# Minibinder designs against 7,8-dihydroneopterin aldolase

Target, 7,8-dihydroneopterin aldolase from Bacteroidota: MKGVVKIKNMRVYAFHGCLKEESKIGGDYLVNLRAYCNLAAAAETDSLEETANYTQLAKIITKEMATKSKLLESVAKRIINSCLKDVKVVERVVVEISKINPPINADVEAVMVLLEGRRS

Starting binder: GLSKKELEKKKKNELYSIMMRQRKLNVKRNLKRKDVDDGEFAVKHFYPLLDYAQADPDATPAVKKEVDETRKLLKKVEPELKKLKKEQQ

Backbone model:
Amino acid sequence: MKGVVKIKNMRVYAFHGCLKEESKIGGDYLVNLRAYCNLAAAAETDSLEETANYTQLAKIITKEMATKSKLLESVAKRIINSCLKDVKVVERVVVEISKINPPINADVEAVMVLLEGRRS
Amino acid sequence: GLSKKELEKKKKNELYSIMMRQRKLNVKRNLKRKDVDDGEFAVKHFYPLLDYAQADPDATPAVKKEVDETRKLLKKVEPELKKLKKEQQ
């Protein structure tokens, strides 16, 4: 049984970006994550150890978002790699990081990156 | 032309205005959409920008005036969000 564990619209205040004031002041981010995994054992046993523990996934996001990066792609890559390394049932991760109110002179609500990684 | 220091000051003040404008637009969108949680998050994290710009000796009088006006705006928005929160409970 294949399944998806999802974290939807996780609000994070973080200090990413290339601009000095951006990295000093901070900004609002939304993180969306989908972890694709085999959930058959968890469904049969009702065991947290047999599923993609979404508390663990959220902790990974929090940790990686707390490490400053110039590029959101770098943060997204770290989140994907940590999920695949630390959450054994996870086979594929899709993460979307949105910078809300980006400091650009255009009428946009957000700019975002979306990255995918797989277990080899 | 402008010296390196004068260019950095000009760019910094332009950035403050862009950041305040974008965050004001977001607060207004959240109120219109009645997105209370997003609105509260946006308001809470607007203050670090205002505090940073207000404390910056390179901030122009125009930027500092905009900071003051933005603080007044947020003081009006906060009770509106609180009222919406109660209505949705």
């Amino acid at each position: 049984m294949k399944g998806v564990v999802k974290i939807k619209n996780m609000r994070v205040y973080a200090f990413h970006g290339c601009l000095k004031e951006e990295s000093k002041i901070g900004g609002d981010y939304l993180v969306n994550l989908r972890a694709y995994c085999n959930l058959a054992a968890a469904a049969e046993t009702d065991s947290l150890e047999e599923t993609a523990n979404y508390t663990q996934l959220a902790k990974i996001i929090t940790k990686e978002m707390a490490t400053k990066s110039k590029l959101l792609e770098s943060v997204a890559k770290r989140i994907i790699n940590s999920c695949l390394k630390d959450v054994k049932v996870v086979e594929r991760v899709v993460v979307e990081i949105s910078k809300i109110n980006p400091p650009i002179n255009a009428d946009v609500e957000a700019v975002m990156v979306l990255l995918e990684g797989r277990r080899s | 032309g402008l010296s390196k220091k004068e260019l950095e000051k000009k760019k910094k003040n332009e950035l403050y205005s862009i950041m305040m404008r974008q965050r004001k637009l977001n607060v207004k969108r959240n109120l219109k959409r009645k997105d209370v949680d997003d609105g509260e998050f946006a308001v809470k994290h607007f203050y670090p920008l205002l505090d940073y710009a207000q404390a910056d000796p390179d901030a122009t009088p125009a930027v500092k005036k905009e900071v003051d006006e933005t603080r007044k705006l947020l003081k009006k928005v906060e009770p509106e969000l609180k009222k919406l929160k109660k209505e949705q409970q």

All structures and binding effects here are computed predictions, not measurements.

## 1. Q22R/F41K/Y52G

What does Q22R/F41K/Y52G do to the starting binder?

Result: It is expected to hurt greatly, and no reliable complex emerges. Originally, binder Gln22 hydrogen-bonds to the target backbone at Ile104 and Ala106, Phe41 covers target Arg11, Val12, Tyr13 and Asp28, and Tyr52 rests against target Lys24 and Ile25. Losing any of these could be responsible.

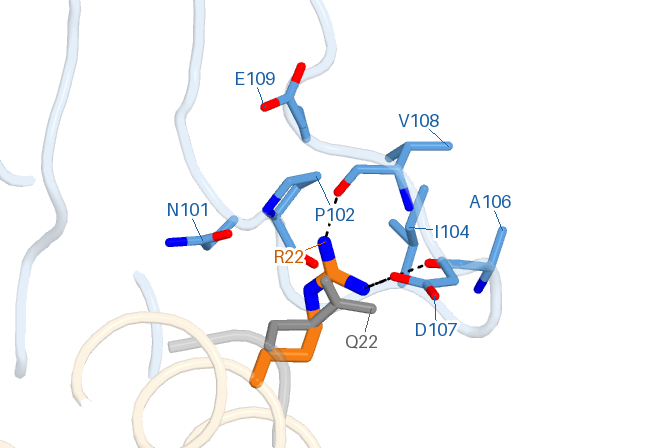
Q22R (old side chain gray, new orange) near target Asn101, Ile104 and Ala106 (blue). Each close-up shows one of several predicted models, with close polar atoms joined by dashes; the text counts only contacts that most of the models share.

## 2. P48I

How does P48I, in helix 2, compare with the start?

Result: The modelled interface improves, making this the running best. Binder Pro48 only grazes target Tyr13 and Ile25, whereas isoleucine settles against Tyr13. A larger nonpolar side chain probably suits that ring, and removing proline may steady the helix. The gain comes despite binder Arg29 losing its salt bridge to target Glu109.

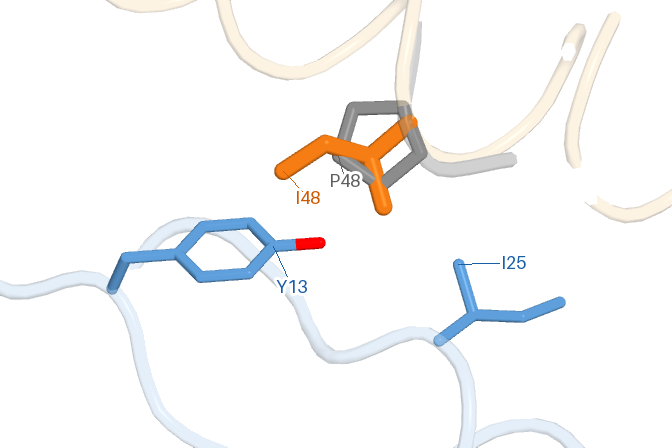
P48I beside target Tyr13 and Ile25.

## 3. K12F/I18V/N26E

What follows from K12F/I18V/N26E in helix 1?

Result: The set is computed to be highly unfavorable, with no trustworthy placement. In the running best, Lys12 meets target Glu21, Ile18 meets target Pro103 and Ile104, and Asn26 hydrogen-bonds to target Asn101. Reduced nonpolar contact or a glutamate near target Asp28 could contribute.

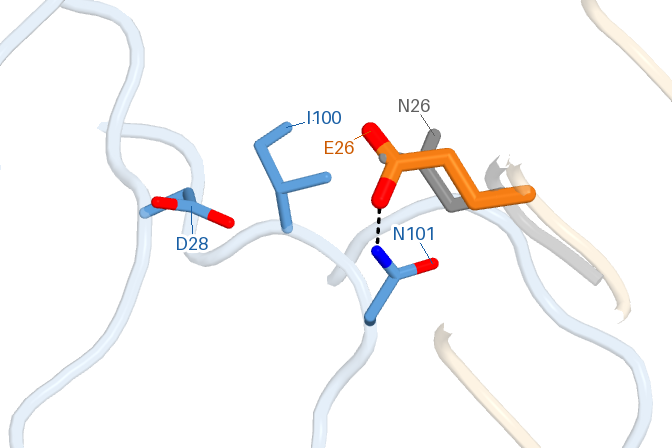
N26E near target Asp28, Ile100 and Asn101.

## 4. M19H/H45K

How does the binder fare with M19H/H45K?

Result: The modelled interaction gets much weaker, and its geometry becomes uncertain. Binder Met19 ordinarily lies against target Ile25, and binder His45 against target Tyr13. More polar or charged side chains may suit these surfaces poorly, though neither replacement is isolated.

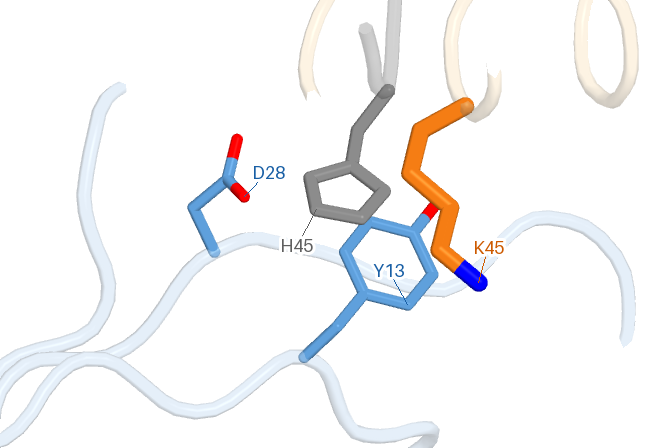
H45K near target Tyr13 and Asp28.

## 5. L15T

What does L15T change in helix 1?

Result: Predicted binding is about the same, so the running best stays. Threonine keeps leucine's contact with target Glu21 but loses target Leu19, suggesting that this nonpolar contact is dispensable.

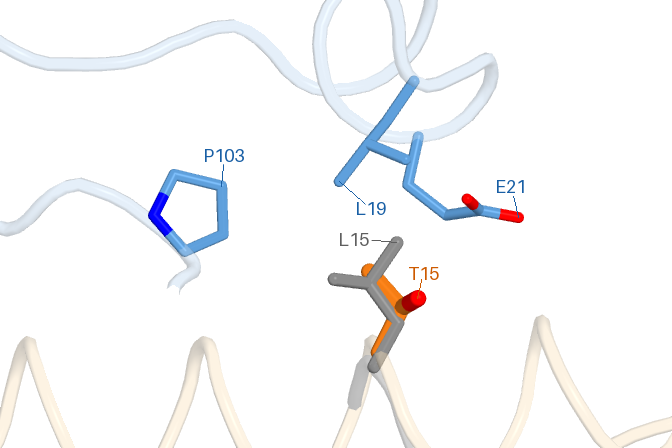
L15T beside target Leu19, Glu21 and Pro103.

## 6. L15R/R29K

What is the effect of L15R/R29K?

Result: The modelled interface deteriorates sharply. Binder Arg15 still touches target Leu19 and gains a salt bridge to Glu21. Binder Lys29 preserves the bridge to target Asp107 but loses contact with Glu109. These modest changes do not readily explain so large a decline.

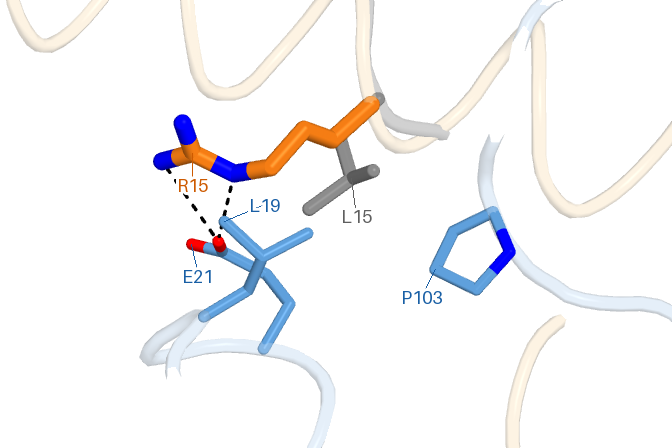
L15R beside target Leu19, Glu21 and Pro103.

## 7. H45L

How does H45L affect the interface?

Result: This single replacement is expected to hurt badly. Leucine contacts target Tyr13 and also Asp28, and binder Tyr16 reaches target Glu21. However, binder Arg23 and Phe41 lose contact with target Asn101 and Val12, respectively. Histidine's polar ring probably fits better between an aromatic residue and an acid.

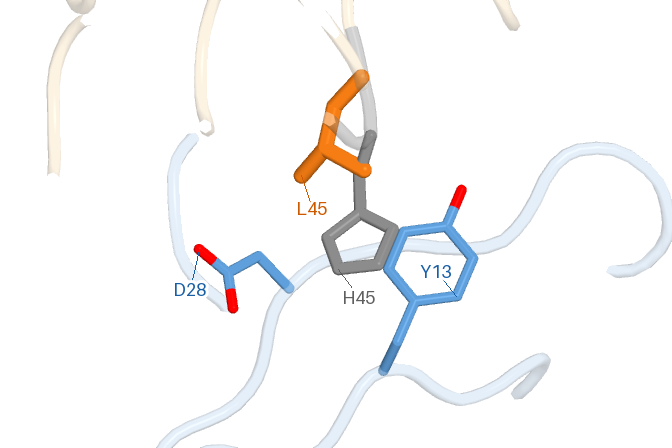
H45L beside target Tyr13 and Asp28.

## 8. L15N/D38L

What happens with L15N/D38L?

Result: The pair is computed to be favorable and joins P48I in the running best. Binder Asn15 hydrogen-bonds to target Glu21, Leu38 rests against target Arg11 in place of a salt bridge, and Tyr16 gains contact with target Ile25. An amide suits a carboxylate and leucine suits arginine's hydrocarbon stem, so either replacement could be responsible.

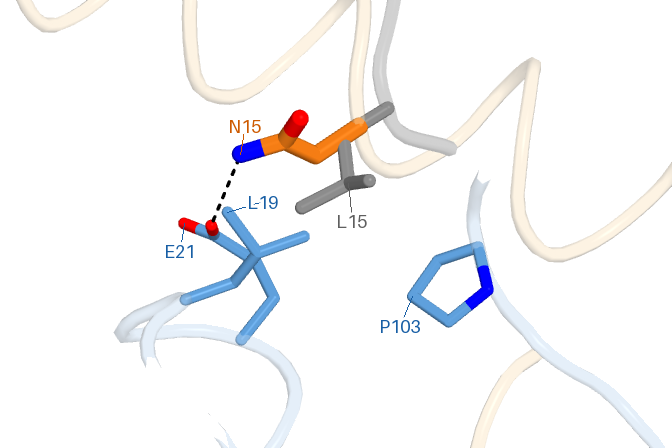
L15N beside target Leu19, Glu21 and Pro103.

## 9. M19G/L25M/L38D

Where does M19G/L25M/L38D leave the design?

Result: The modelled interaction becomes far weaker. Glycine removes binder Met19's contacts with target Glu21 and Ile25 and may loosen the helix. Binder position 25 still only skims target Asp107, Asp38 restores the bridge to target Arg11, and His45 loses a hydrogen bond to target Asp28. The missing methionine is a plausible but unproven cause.

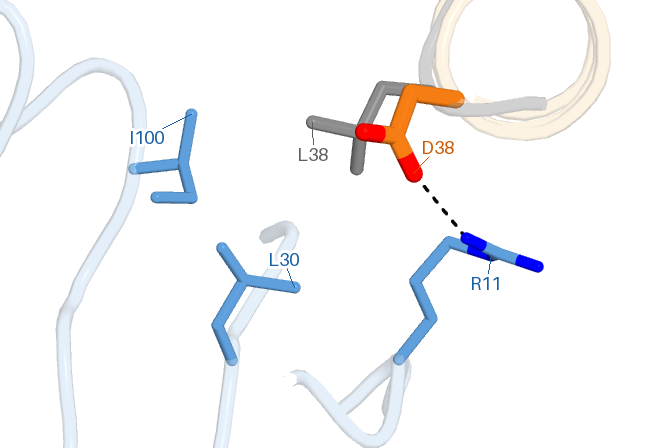
L38D near target Arg11, Leu30 and Ile100.

## 10. D37S

What does D37S do in helix 2?

Result: It is expected to hurt. Serine hydrogen-bonds to target Arg11, which aspartate only brushes. Losing a negative charge near that arginine may cost more than the new bond supplies.

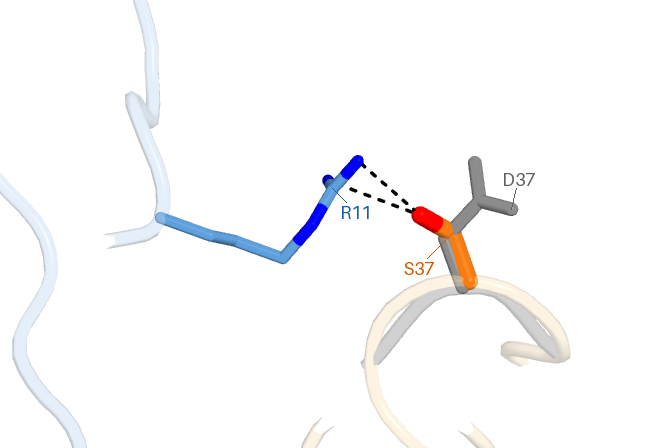
D37S beside target Arg11.

## 11. L38M/I48E/L49R

How does L38M/I48E/L49R compare with the running best?

Result: It is computed to be very unfavorable, leaving no dependable complex. Binder Leu38, Ile48 and Leu49 otherwise meet target Arg11, Tyr13 and Ile25, respectively. Placing charges against the last two, both largely nonpolar, probably contributes.

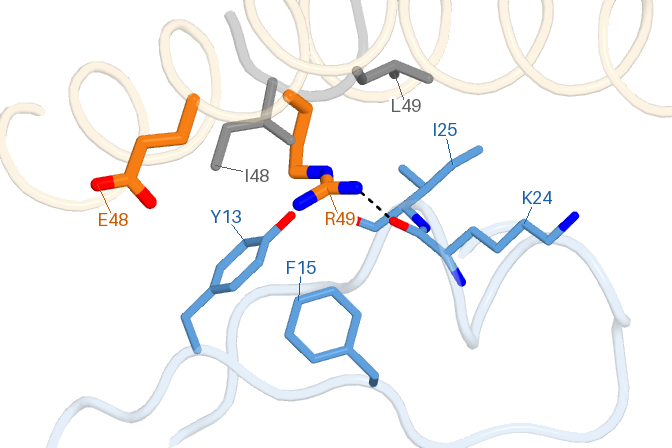
L49R and I48E near target Tyr13, Phe15, Lys24 and Ile25.

## 12. I18F/R21S/R29N

What comes of I18F/R21S/R29N?

Result: The modelled interface deteriorates greatly. Binder Phe18 keeps target Pro103 but trades Ile104 and Asn105 for Leu19. Binder Ser21 lacks arginine's hydrogen bond to target Asn105, and Asn29 shifts from target Glu109 to Asp107. Among other changes, binder Gln22 loses its bond to target Ala106. The bulky ring may displace the helix.

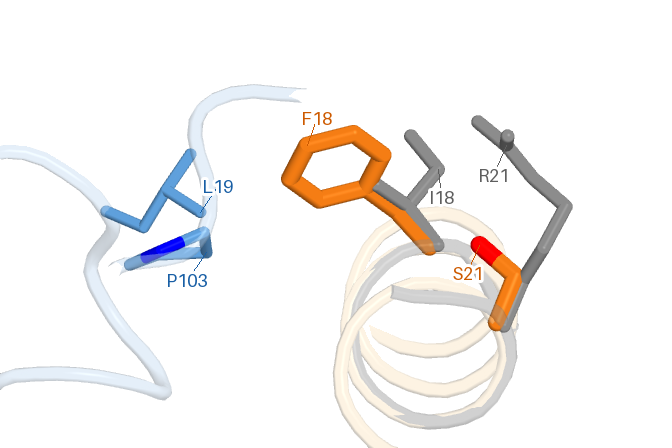
I18F and R21S near target Leu19 and Pro103, with the old binder overlaid on the new pose.

## 13. Y16L/R29G/F41Q

How does the design respond to Y16L/R29G/F41Q?

Result: The modelled interaction gets much weaker. All three positions retain only glancing contacts, where binder Tyr16 had met target Glu21 and Ile25, Arg29 target Glu109, and Phe41 the target strands around Tyr13. Binder Ile18, Arg21 and Arg23 also lose contacts. Smaller side chains probably leave too much surface uncovered.

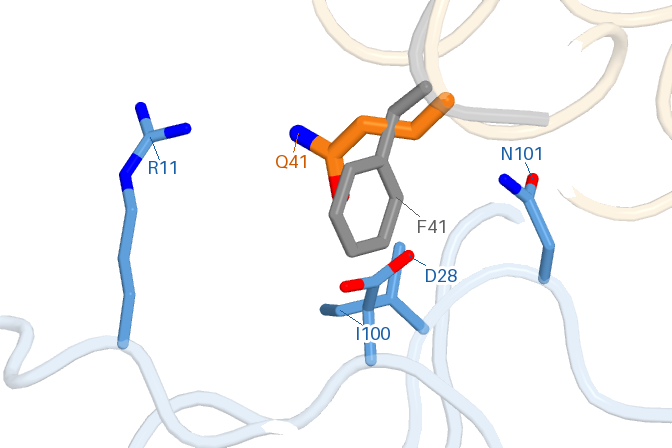
F41Q near target Arg11, Asp28, Ile100 and Asn101, with the old binder overlaid on the new pose.

## 14. K72E

What does the charge reversal K72E do in helix 3?

Result: It is computed to be roughly neutral and is not kept. Neither side chain consistently reaches the target, which probably explains the tolerance. Binder Arg29 gains a hydrogen bond to the backbone of target Val108, without evident benefit.

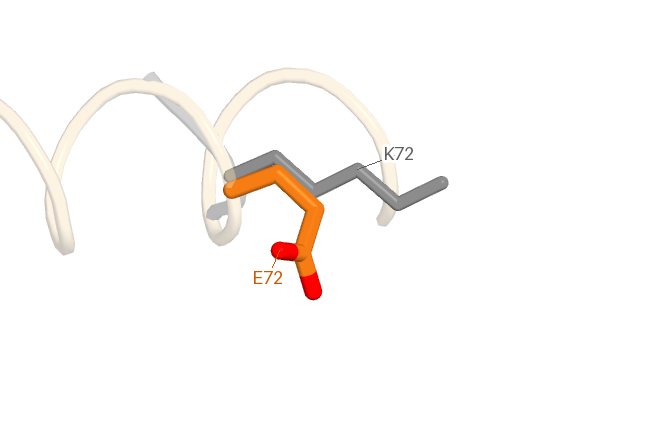
K72E, with no target residue close enough to show.

## 15. R21K/I48V

What is the outcome of R21K/I48V?

Result: Predicted binding hardly changes, and the running best stands. Binder Lys21 loses the hydrogen bond to target Asn105, and Val48 only grazes target Tyr13 and Ile25. The contacts do not explain why these losses are tolerated.

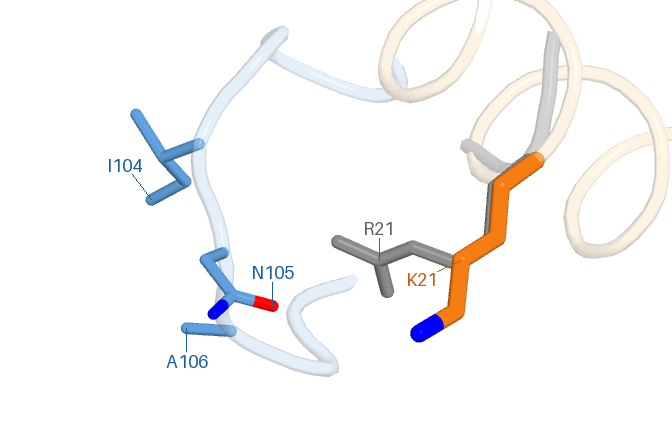
R21K near target Ile104, Asn105 and Ala106.

## 16. R23P/R33E/Y52E

How does R23P/R33E/Y52E fare?

Result: It is expected to hurt severely, and the binder cannot be placed reliably. In the running best, Arg23 hydrogen-bonds to the backbone of target Gly26, Arg33 pairs with target Glu109, and Tyr52 covers target Lys24 and Ile25. A helix-breaking proline, charge repulsion and a lost ring could each contribute.

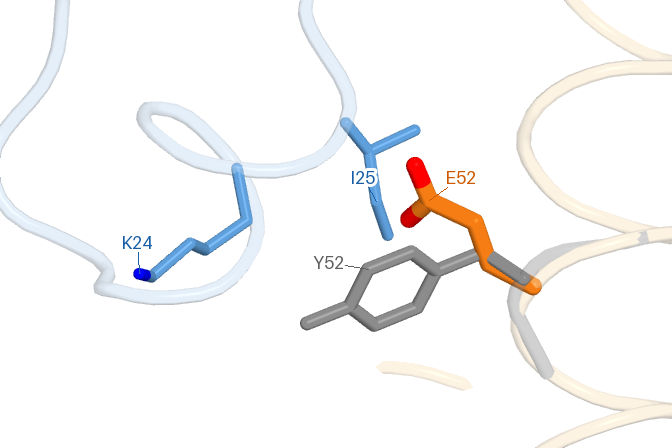
Y52E near target Lys24 and Ile25, with the variant overlaid on the earlier pose.

## 17. N15T/N30F/K76E

What happens with N15T/N30F/K76E?

Result: The modelled interaction gets stronger, and all three replacements are kept. Binder Phe30 lies against target Ile100 and Glu109, where asparagine made no lasting contact. Binder Asn26 gains hydrogen bonds to target Asn101 and the Glu109 backbone. Binder Thr15 touches target Glu21 without asparagine's hydrogen bond, Tyr16 leaves target Ile25, and position 76 stays off the interface. The new ring is a likely contributor, though no design isolates it.

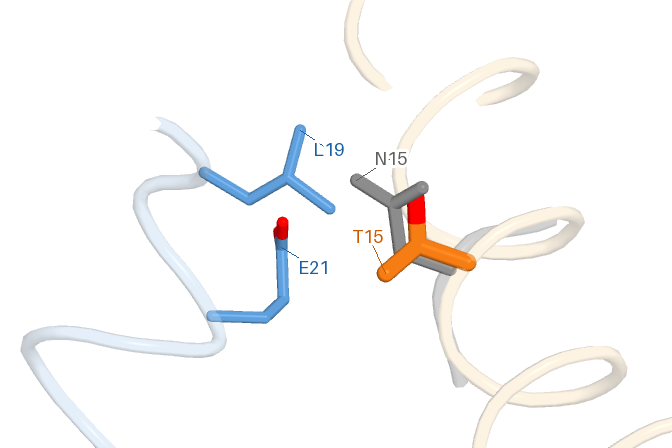
N15T beside target Leu19 and Glu21.

## The best design

The overall best carries L15T/N30F/D38L/P48I/K76E. Its interface is confidently modelled, and its predicted binding is far stronger than the starting binder's.

Final sequence: GLSKKELEKKKKNETYSIMMRQRKLNVKRFLKRKDVDLGEFAVKHFYILLDYAQADPDATPAVKKEVDETRKLLKEVEPELKKLKKEQQ

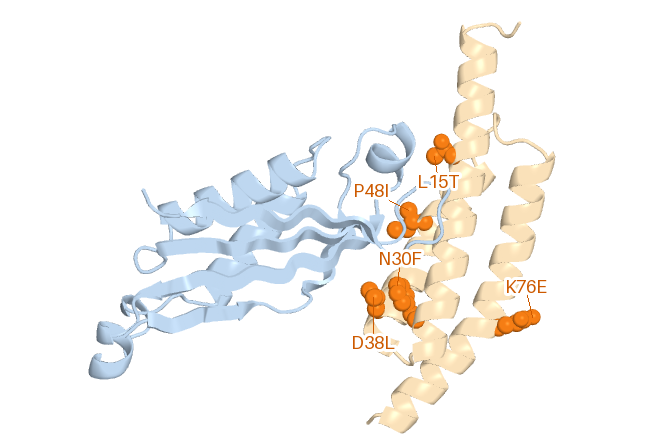
The final complex, with the target pale blue, the binder pale orange and side chains changed from the start as orange spheres.

## What this target wants

The predictions favor nonpolar and aromatic coverage: binder Phe41 and Ile48 around target Tyr13, binder Met19, Leu49 and Tyr52 around target Ile25, binder Ile18 against target Pro103 and Ile104, and binder Phe30 against target Ile100. Of these, only Ile48 is supported by a single replacement.

They also favor well-placed polar groups. Binder Gln22, Arg23 and Asn26 hydrogen-bond to the target backbone, while binder Arg29 and Arg33 complement target Asp107 and Glu109. On the binder, histidine is preferred to leucine at position 45, and aspartate to serine at 37, while position 15 accepts small polar residues.

The predictions disfavor designs that put charges on the nonpolar patches, remove interface rings, or introduce glycine or proline into helix 1, although that evidence comes mostly from combined replacements. An added hydrogen bond or salt bridge does not by itself ensure a better modelled interface.